The target was a FERM domain-containing protein from a Bacteroidota bacterium, possibly a single domain of it: MVTHSKDFEAEVRQGWFSVRRFVKDHHGKRPDLTAVLLLIGLNEVSHASESPSKEEIVDLIHVGTCTSLSIGEHYVLKQKDNQDWPHFELDKPLPSFESMRTQETYLKYYVIQYFKSKHYISDND

The starting binder was a 115-residue nanobody (VHH): EVQLVESGGGLVQAGESLRLSCAASGSLFGVLAMGWYRQPPGKQREGVAAIFSDGSTEYAESVKGRFAISKANAKNTVYLQMNSLRPEDTAVYYCKVRDLPGSYWGQGTQVTVSS

Modelled complex:
């Protein structure tokens, strides 16, 4: 069961604030985690619909989730299909989490690493 | 591993009702949507109804007003209430659960509506 240290939680809290500020500055609203995952998915799928259906939004959130977790090597981009849609495979098992909050913090950590890797936020934010 | 268990299928007369249930077990990361699909004899699988994490719903035109999807959040369970059933509703009904990193399908439950 994964529990997080106080230092890890503080790091995620600070980085998450920076992610939310970046998104607010560029998109006008402070996002929740699901909205950020959607934005990551939109960033990774170059020809996503301008007015995606609810089903397409769920698909984009899956892409955003897998892209973020691939930084931790949990998912590996296998290939893109003939519509340029990325397909991931689970490679490293995900940890068992004590709670939904612990799981959310873990995912936020990798979202933060994604934003750092794209130079949207500073490595020391 | 996540497992989906459908129940509630069977043989009924036209005009009657059935209620399908689908319970998800195992570790889910964060359920975004749950839904029902069906495959009529000799046809491709088609969407029937979906319920999203915000509580909103979507239905195929052919079932609007007759079918109602609902969920029990605490149990990760989705239901399909099927009223005024018609022979055209005969199909294998499949549950689908869409989690943050991926989706899961049930094995299917047969619904047969006789005239």
């Amino acid at each position: 069961m994964v529990t997080h240290s106080k230092d890890f939680e503080a790091e995620v809290r600070q980085g998450w604030f920076s992610v939310r500020r970046f998104v607010k500055d560029h998109h006008g609203k402070r996002p929740d985690l699901t909205a950020v995952l959607l934005l990551i998915g939109l960033n990774e799928v170059s020809h996503a619909s301008e007015s995606p259906s609810k089903e397409e939004i769920v698909d984009l959130i899956h892409v955003g989730t897998c892209t973020s977790l691939s930084i931790g090597e949990h998912y590996v981009l296998k290939q893109k299909d003939n519509q340029d849609w990325p397909h991931f495979e689970l490679d490293k098992p995900l940890p068992s989490f004590e709670s939904m909050r612990t799981q959310e913090t873990y995912l936020k950590y990798y979202v933060i690493q994604y934003f750092k890797s794209k130079h949207y936020i500073s490595d020391n934010d | 591993e996540v497992q989906l268990v459908e129940s509630g299928g069977g043989l009924v007369q036209a005009g009657e009702s059935l209620r399908l249930s689908c319970a998800a077990s195992g570790s889910l990361f964060g359920v975004l949507a749950m839904g029902w699909y069906r495959q009529p004899p000799g046809k491709q699988r088609e969407g029937v109804a979906a319920i999203f994490s915000d509580g909103s719903t979507e239905y195929a035109e052919s079932v609007k007003g007759r079918f109602a999807i609902s969920k029990a959040n605490a149990k990760n369970t989705v239901y399909l209430q099927m009223n005024s059933l018609r022979p055209e509703d005969t199909a294998v009904y499949y549950c689908k659960v869409r989690d943050l990193p991926g989706s899961y399908w049930g094995q299917g439950t047969q619904v047969t509506v006789s005239s």

The site was mostly helical. Its nonpolar target residues included Leu33, Leu37, Val58, Ile61, Leu69, Met100 and Leu107, with the polar Thr34, His62, Thr65 and Gln103 and the charged Lys54, Glu55, Asp59 and Glu104 among them. A strand supplied Tyr75 and a loop supplied Leu94. Residues are numbered sequentially along each chain, with no antibody numbering scheme.

All structures and binding effects described here came from computational prediction, not from experiment. The starting nanobody, which could not be placed on the target with confidence, served as the first lead, and each mutant was made from the current lead and compared with it.

## Mutant 1: Leu32 to Met

Changing the binder's Leu32 to Met, in CDR1, gave a mutant predicted to bind more weakly than the starting design. Methionine is similarly nonpolar but unbranched and more flexible. Neither design had a reliable position on the target, so the loss could not be traced to a contact.

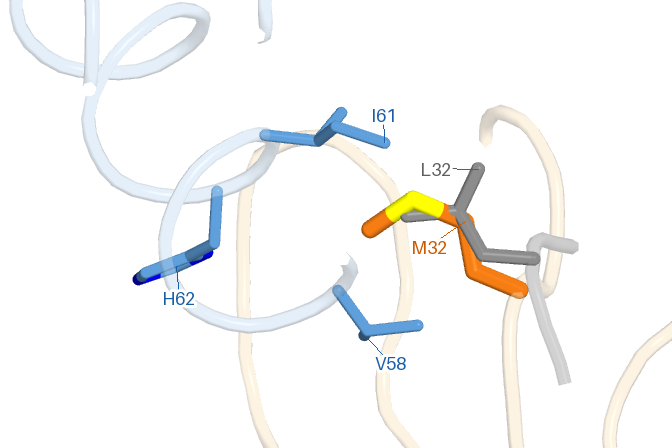
Binder Leu32 to Met, with the old side chain in gray, the new one in orange and target Val58, Ile61 and His62 in blue. Each close-up shows one of several predicted models, with close polar atoms joined by dashes; only those that persist from model to model count as bonds in the text.

## Mutant 2: Leu32 to Tyr

With Leu32 changed to Tyr, the nanobody was also predicted to bind more weakly. This put a bulky ring and a hydroxyl into CDR1, but the binding mode remained uncertain and offered no explanation. Leu32 stayed.

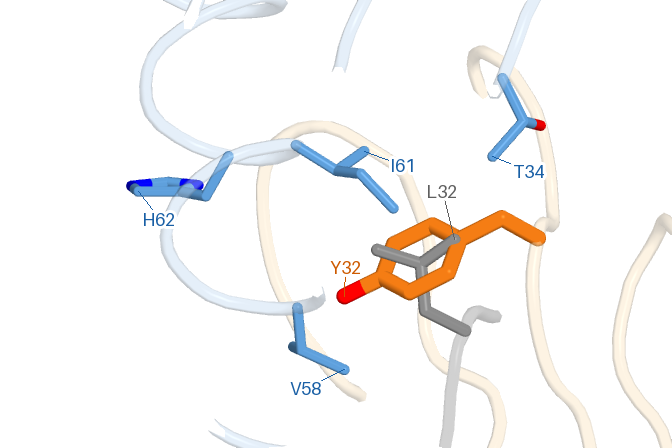
Binder Leu32 to Tyr, with target Thr34, Val58, Ile61 and His62.

## Mutant 3: Gly102 to Asn

In CDR3, the change of Gly102 to Asn weakened predicted binding. Asparagine adds a polar side chain and removes some of glycine's backbone freedom. Without a dependable complex for either design, it was unclear whether that mattered.

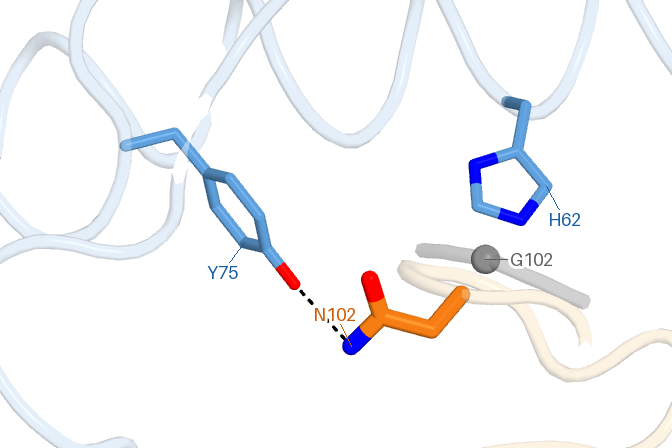
Binder Gly102 to Asn, with target His62 and Tyr75.

## Mutant 4: Arg98 to Pro

The Arg98 to Pro mutant, also in CDR3, was predicted to bind more weakly. Proline removes a positive charge and constrains the backbone, though the models were again too uncertain to show a cause. The starting design remained the current lead.

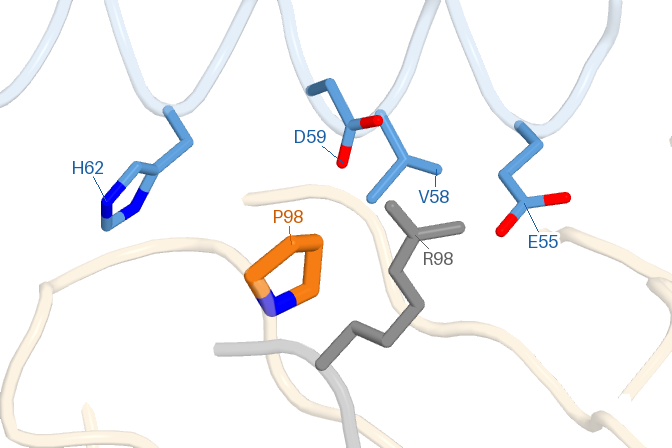
Binder Arg98 to Pro, with target Glu55, Val58, Asp59 and His62.

## Mutant 5: Leu100 to Tyr

Changing Leu100 to Tyr in CDR3 produced a nanobody predicted to bind far more tightly. Where the leucine design had no settled position, this one docked convincingly. The tyrosine packed against the target's Thr34, Leu37, Ile61, Thr65 and Leu107 and formed a hydrogen bond to Thr34.

This patch was largely nonpolar but included polar groups. Tyrosine probably suited it by offering both a broad ring to bury and a hydroxyl to pair with the threonine. The change was carried forward, and this mutant became the current lead.

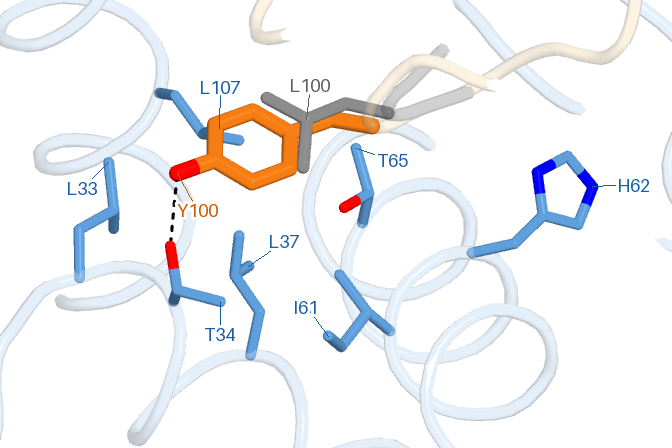
Binder Leu100 to Tyr, with target Leu33, Thr34, Leu37, Ile61, His62, Thr65 and Leu107.

## Mutant 6: Ser56 to Arg

When Ser56 was changed to Arg in CDR2, the mutant was predicted to bind much more weakly than the current lead. The serine had rested against the target's Lys54 and hydrogen bonded to it, whereas the arginine design could not be docked reliably. A long, positively charged side chain beside a lysine plausibly brought repulsion and crowding in place of that bond.

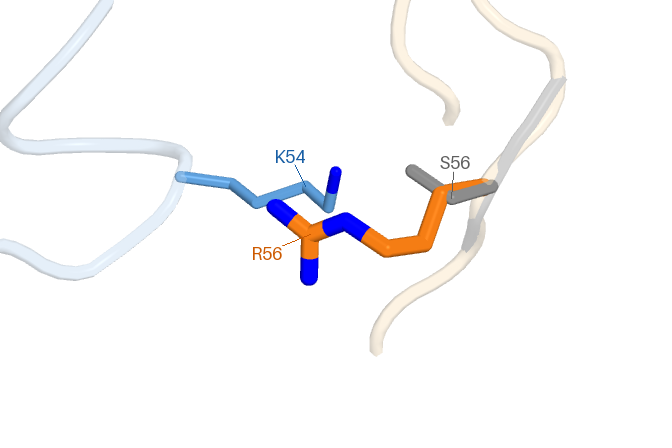
Binder Ser56 to Arg, laid onto the earlier design's pose, with target Lys54.

## Mutant 7: Asp99 to Ile

Predicted binding became far weaker on changing Asp99 to Ile in CDR3. The aspartate had made no consistent contact with the target, yet the mutant lost its defined binding mode, so the contacts did not explain the result. One possibility was that Asp99 helped shape the loop between the binder's Arg98 and Tyr100.

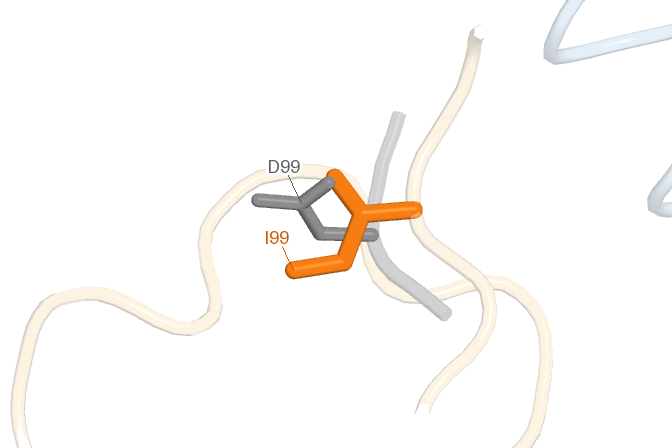
Binder Asp99 to Ile, laid onto the earlier design's pose, with no target residue near enough to be drawn.

## Mutant 8: Arg98 to Leu

The change of Arg98 to Leu left the nanobody predicted to bind far more weakly. In the current lead, the arginine formed salt bridges with the target's Glu55 and Asp59 and lay against Val58. With leucine, no trustworthy complex emerged.

Leucine could in principle cover a valine, but it cannot pair with acidic side chains. The positive charge was therefore the likely missing feature, which would also be consistent with the earlier proline result.

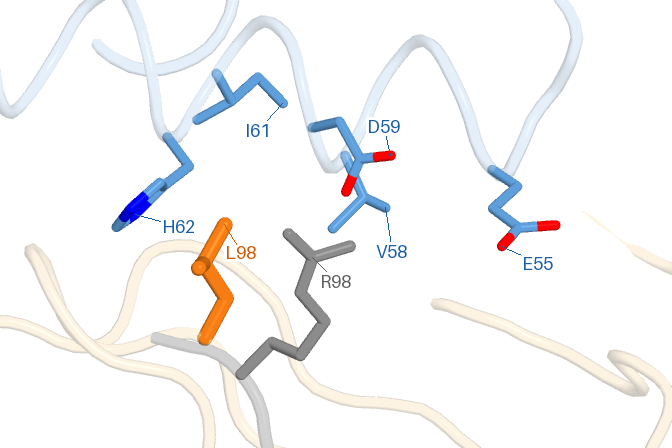
Binder Arg98 to Leu, with target Glu55, Val58, Asp59, Ile61 and His62.

## Mutant 9: Tyr100 to Phe

Tyr100 to Phe gave a mutant predicted to bind much more weakly. The tyrosine had combined nonpolar packing with a hydrogen bond to the target's Thr34, and the phenylalanine design had no dependable placement. Since the two residues differ only by a hydroxyl, this suggested that the ring alone could not hold CDR3 in the site.

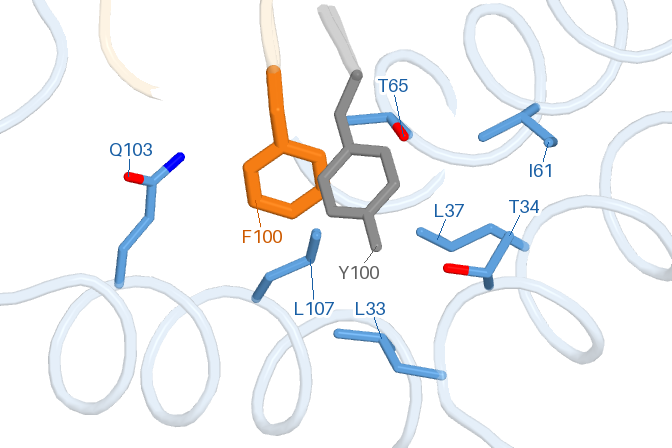
Binder Tyr100 to Phe, with target Leu33, Thr34, Leu37, Ile61, Thr65, Gln103 and Leu107.

## Mutant 10: Phe52 to Leu

In CDR2, changing Phe52 to Leu sharply weakened predicted binding. The phenylalanine had lain across the target's Lys54, Glu55 and Val58, while the mutant's position was unresolved. A flat ring can cover both a valine and the hydrocarbon stems of charged residues, and the smaller leucine may have been unable to span that surface.

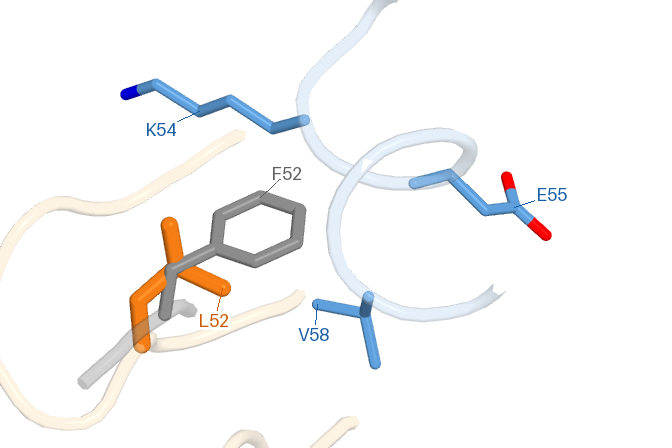
Binder Phe52 to Leu, with target Lys54, Glu55 and Val58.

## Mutant 11: Phe29 to His

The nanobody with Phe29 changed to His, in CDR1, was predicted to bind far more weakly. Phe29 had nestled against the target's Leu94, Gln103 and Leu107, and with histidine the docking became uncertain. The smaller, more polar ring was probably a poor partner for the leucines.

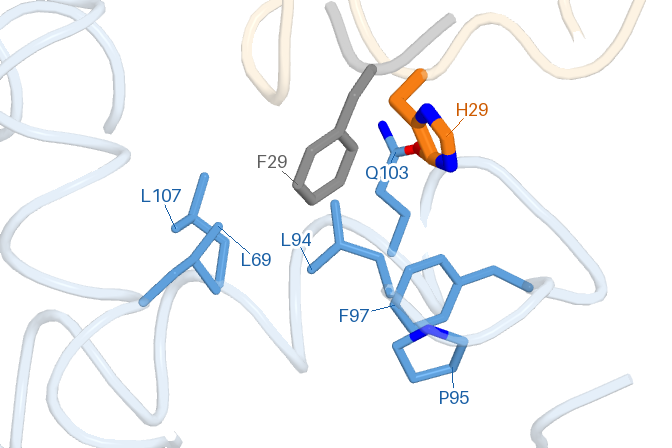
Binder Phe29 to His, with target Leu69, Leu94, Pro95, Phe97, Gln103 and Leu107.

## Mutant 12: Glu58 to Trp

Changing the binder's Glu58 to Trp in CDR2 yielded a mutant predicted to bind more weakly. The glutamate had only grazed the target's Lys54, and the tryptophan merely brushed Glu55, so its large ring found little to cover. Elsewhere, the binder's Tyr100 lost contact with target Leu107. That shift, or the removal of a negative charge near Lys54, may have accounted for the loss. The Tyr100 design remained the current lead.

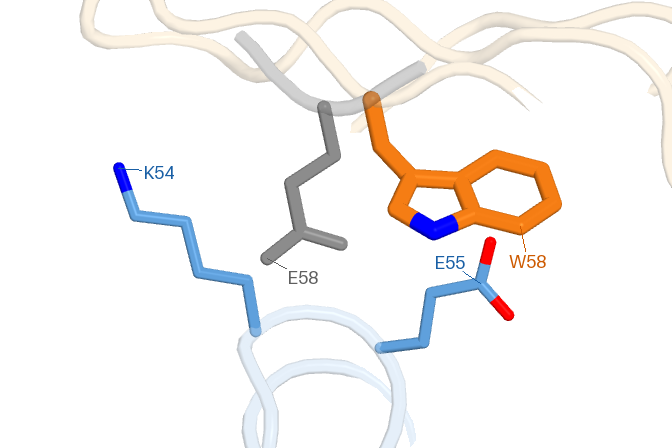
Binder Glu58 to Trp, with target Lys54 and Glu55.

## Mutant 13: Pro101 to Leu

With Pro101 changed to Leu in CDR3, the mutant was predicted to bind far more tightly. The proline had packed against the target's Thr65 and Tyr75, with a backbone hydrogen bond to His62. The leucine instead reached target Leu94, and its backbone hydrogen bonded to Tyr75.

Other binder residues gained contacts too: Phe29 with the target's Met100 and Glu104, and Tyr100 with Leu33. Leucine lifts proline's backbone constraint and extends a longer nonpolar side chain, which may have let CDR3 and CDR1 seat more fully. The change was kept alongside Tyr100, making this the current lead.

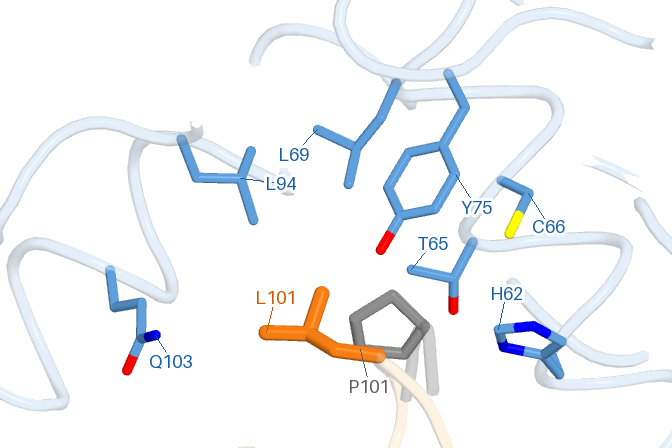
Binder Pro101 to Leu, with target His62, Thr65, Cys66, Leu69, Tyr75, Leu94 and Gln103.

## Mutant 14: Tyr100 to Thr

The Tyr100 to Thr mutant was predicted to bind much more weakly than the current lead. In that lead, the tyrosine packed against the target's Leu33, Thr34, Leu37, Ile61, Thr65 and Leu107. It hydrogen bonded to both the side chain and backbone of Thr34, while its own backbone bonded to His62.

The threonine design had no credible placement. Although threonine carries a hydroxyl, it was presumably too short to fill the pocket or reach Thr34.

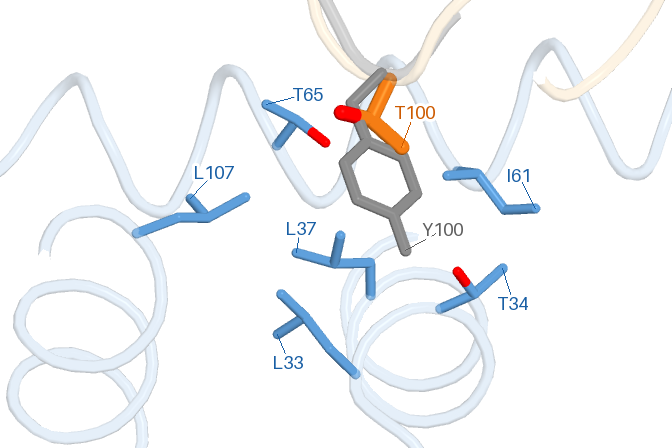
Binder Tyr100 to Thr, with target Leu33, Thr34, Leu37, Ile61, Thr65 and Leu107.

## Mutant 15: Phe29 to Tyr

Changing Phe29 to Tyr left predicted binding essentially unchanged. The phenylalanine had contacted the target's Met100, Gln103, Glu104 and Leu107, whereas the tyrosine lay against Leu94 and Gln103. The binder's Leu101 also exchanged its backbone hydrogen bond to target Tyr75 for packing against that residue.

These rearrangements apparently balanced out. Taken with the histidine result, they suggested that position 29 needed a large, mostly nonpolar ring and could tolerate a hydroxyl without benefiting from it. The current lead kept Phe29.

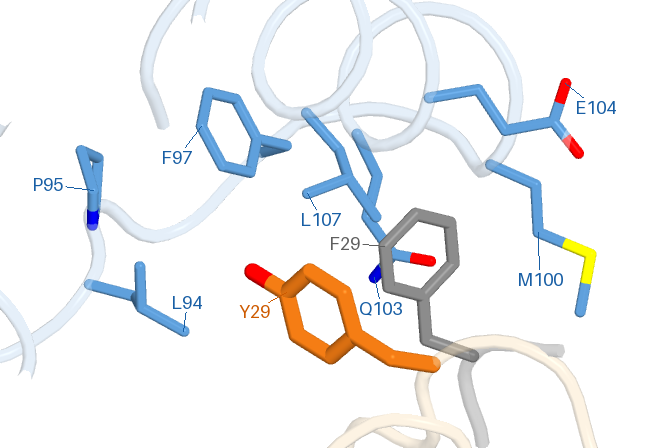
Binder Phe29 to Tyr, with target Leu94, Pro95, Phe97, Met100, Gln103, Glu104 and Leu107.

## Mutant 16: Tyr100 to Phe

Tyr100 to Phe, now in the presence of Leu101, was again predicted to make the nanobody bind far more weakly. This time the mutant stayed docked. Phenylalanine packed against the same target residues as tyrosine and kept the backbone hydrogen bond to His62, but the hydrogen bonds to Thr34 disappeared. The binder's Phe29 also lost contact with target Met100.

With the ring's packing preserved, this was the clearest indication that the hydroxyl's bonding to Thr34 mattered. The change was not kept.

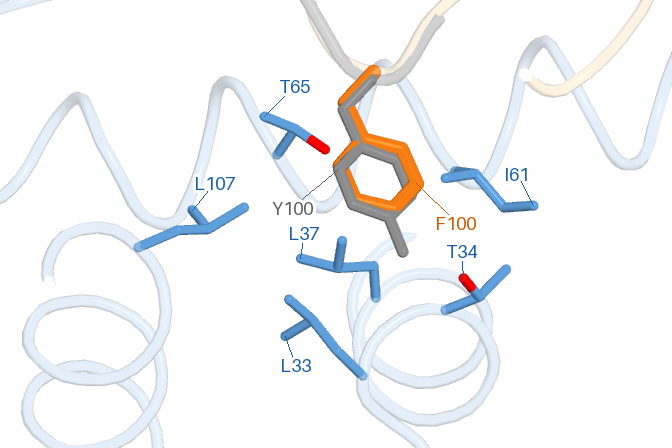
Binder Tyr100 to Phe in the Leu101 design, with target Leu33, Thr34, Leu37, Ile61, Thr65 and Leu107.

## The resulting design

The best design was mutant 13, which carried Leu100 to Tyr and Pro101 to Leu. It had a confidently modelled interface and was predicted to bind far more tightly than the starting nanobody.

Its sequence was: EVQLVESGGGLVQAGESLRLSCAASGSLFGVLAMGWYRQPPGKQREGVAAIFSDGSTEYAESVKGRFAISKANAKNTVYLQMNSLRPEDTAVYYCKVRDYLGSYWGQGTQVTVSS

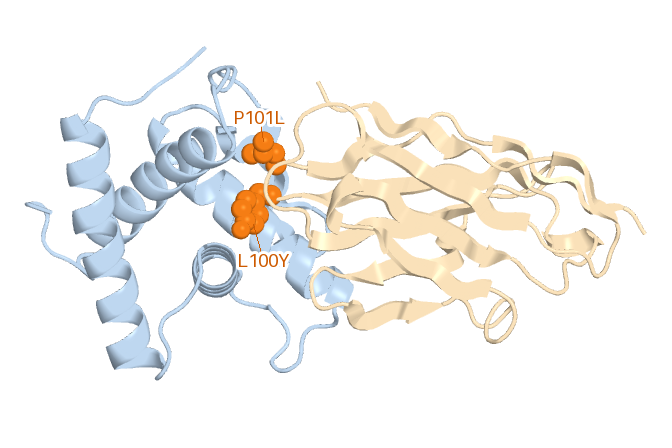
The whole final complex, with the target in pale blue, the binder in pale orange and the side chains that differ from the start as orange spheres.

## What the target wanted

Above all, the predictions favored tyrosine at binder position 100, with its ring against the target's Leu33, Leu37, Ile61, Thr65 and Leu107 and its hydroxyl bonded to Thr34. Leucine, phenylalanine and threonine each offered only part of that chemistry and fared much worse. Next to it, they favored leucine over proline at 101, reaching target Leu94, and a positively charged arginine at 98, paired with target Glu55 and Asp59.

The other loops supplied supporting rings: Phe or Tyr at binder position 29, near target Gln103, and Phe at 52, across target Lys54, Glu55 and Val58. The binder's Leu32 lay against target Val58 and Ile61, although its alternatives were tried only before a reliable complex existed. Around target Lys54, the models favored small polar or acidic binder residues, namely Ser56, Glu58 and the untested Asp54, which formed a salt bridge. Binder Glu58 also sat close to the like charge of target Glu55, but tryptophan was no improvement there.

The predictions argued against placing a positive charge beside target Lys54, shrinking the aromatic residues, or removing the charge of binder Arg98 or the hydroxyl of Tyr100. They also favored keeping the binder's Asp99, which appeared to matter despite having no steady contact with the target.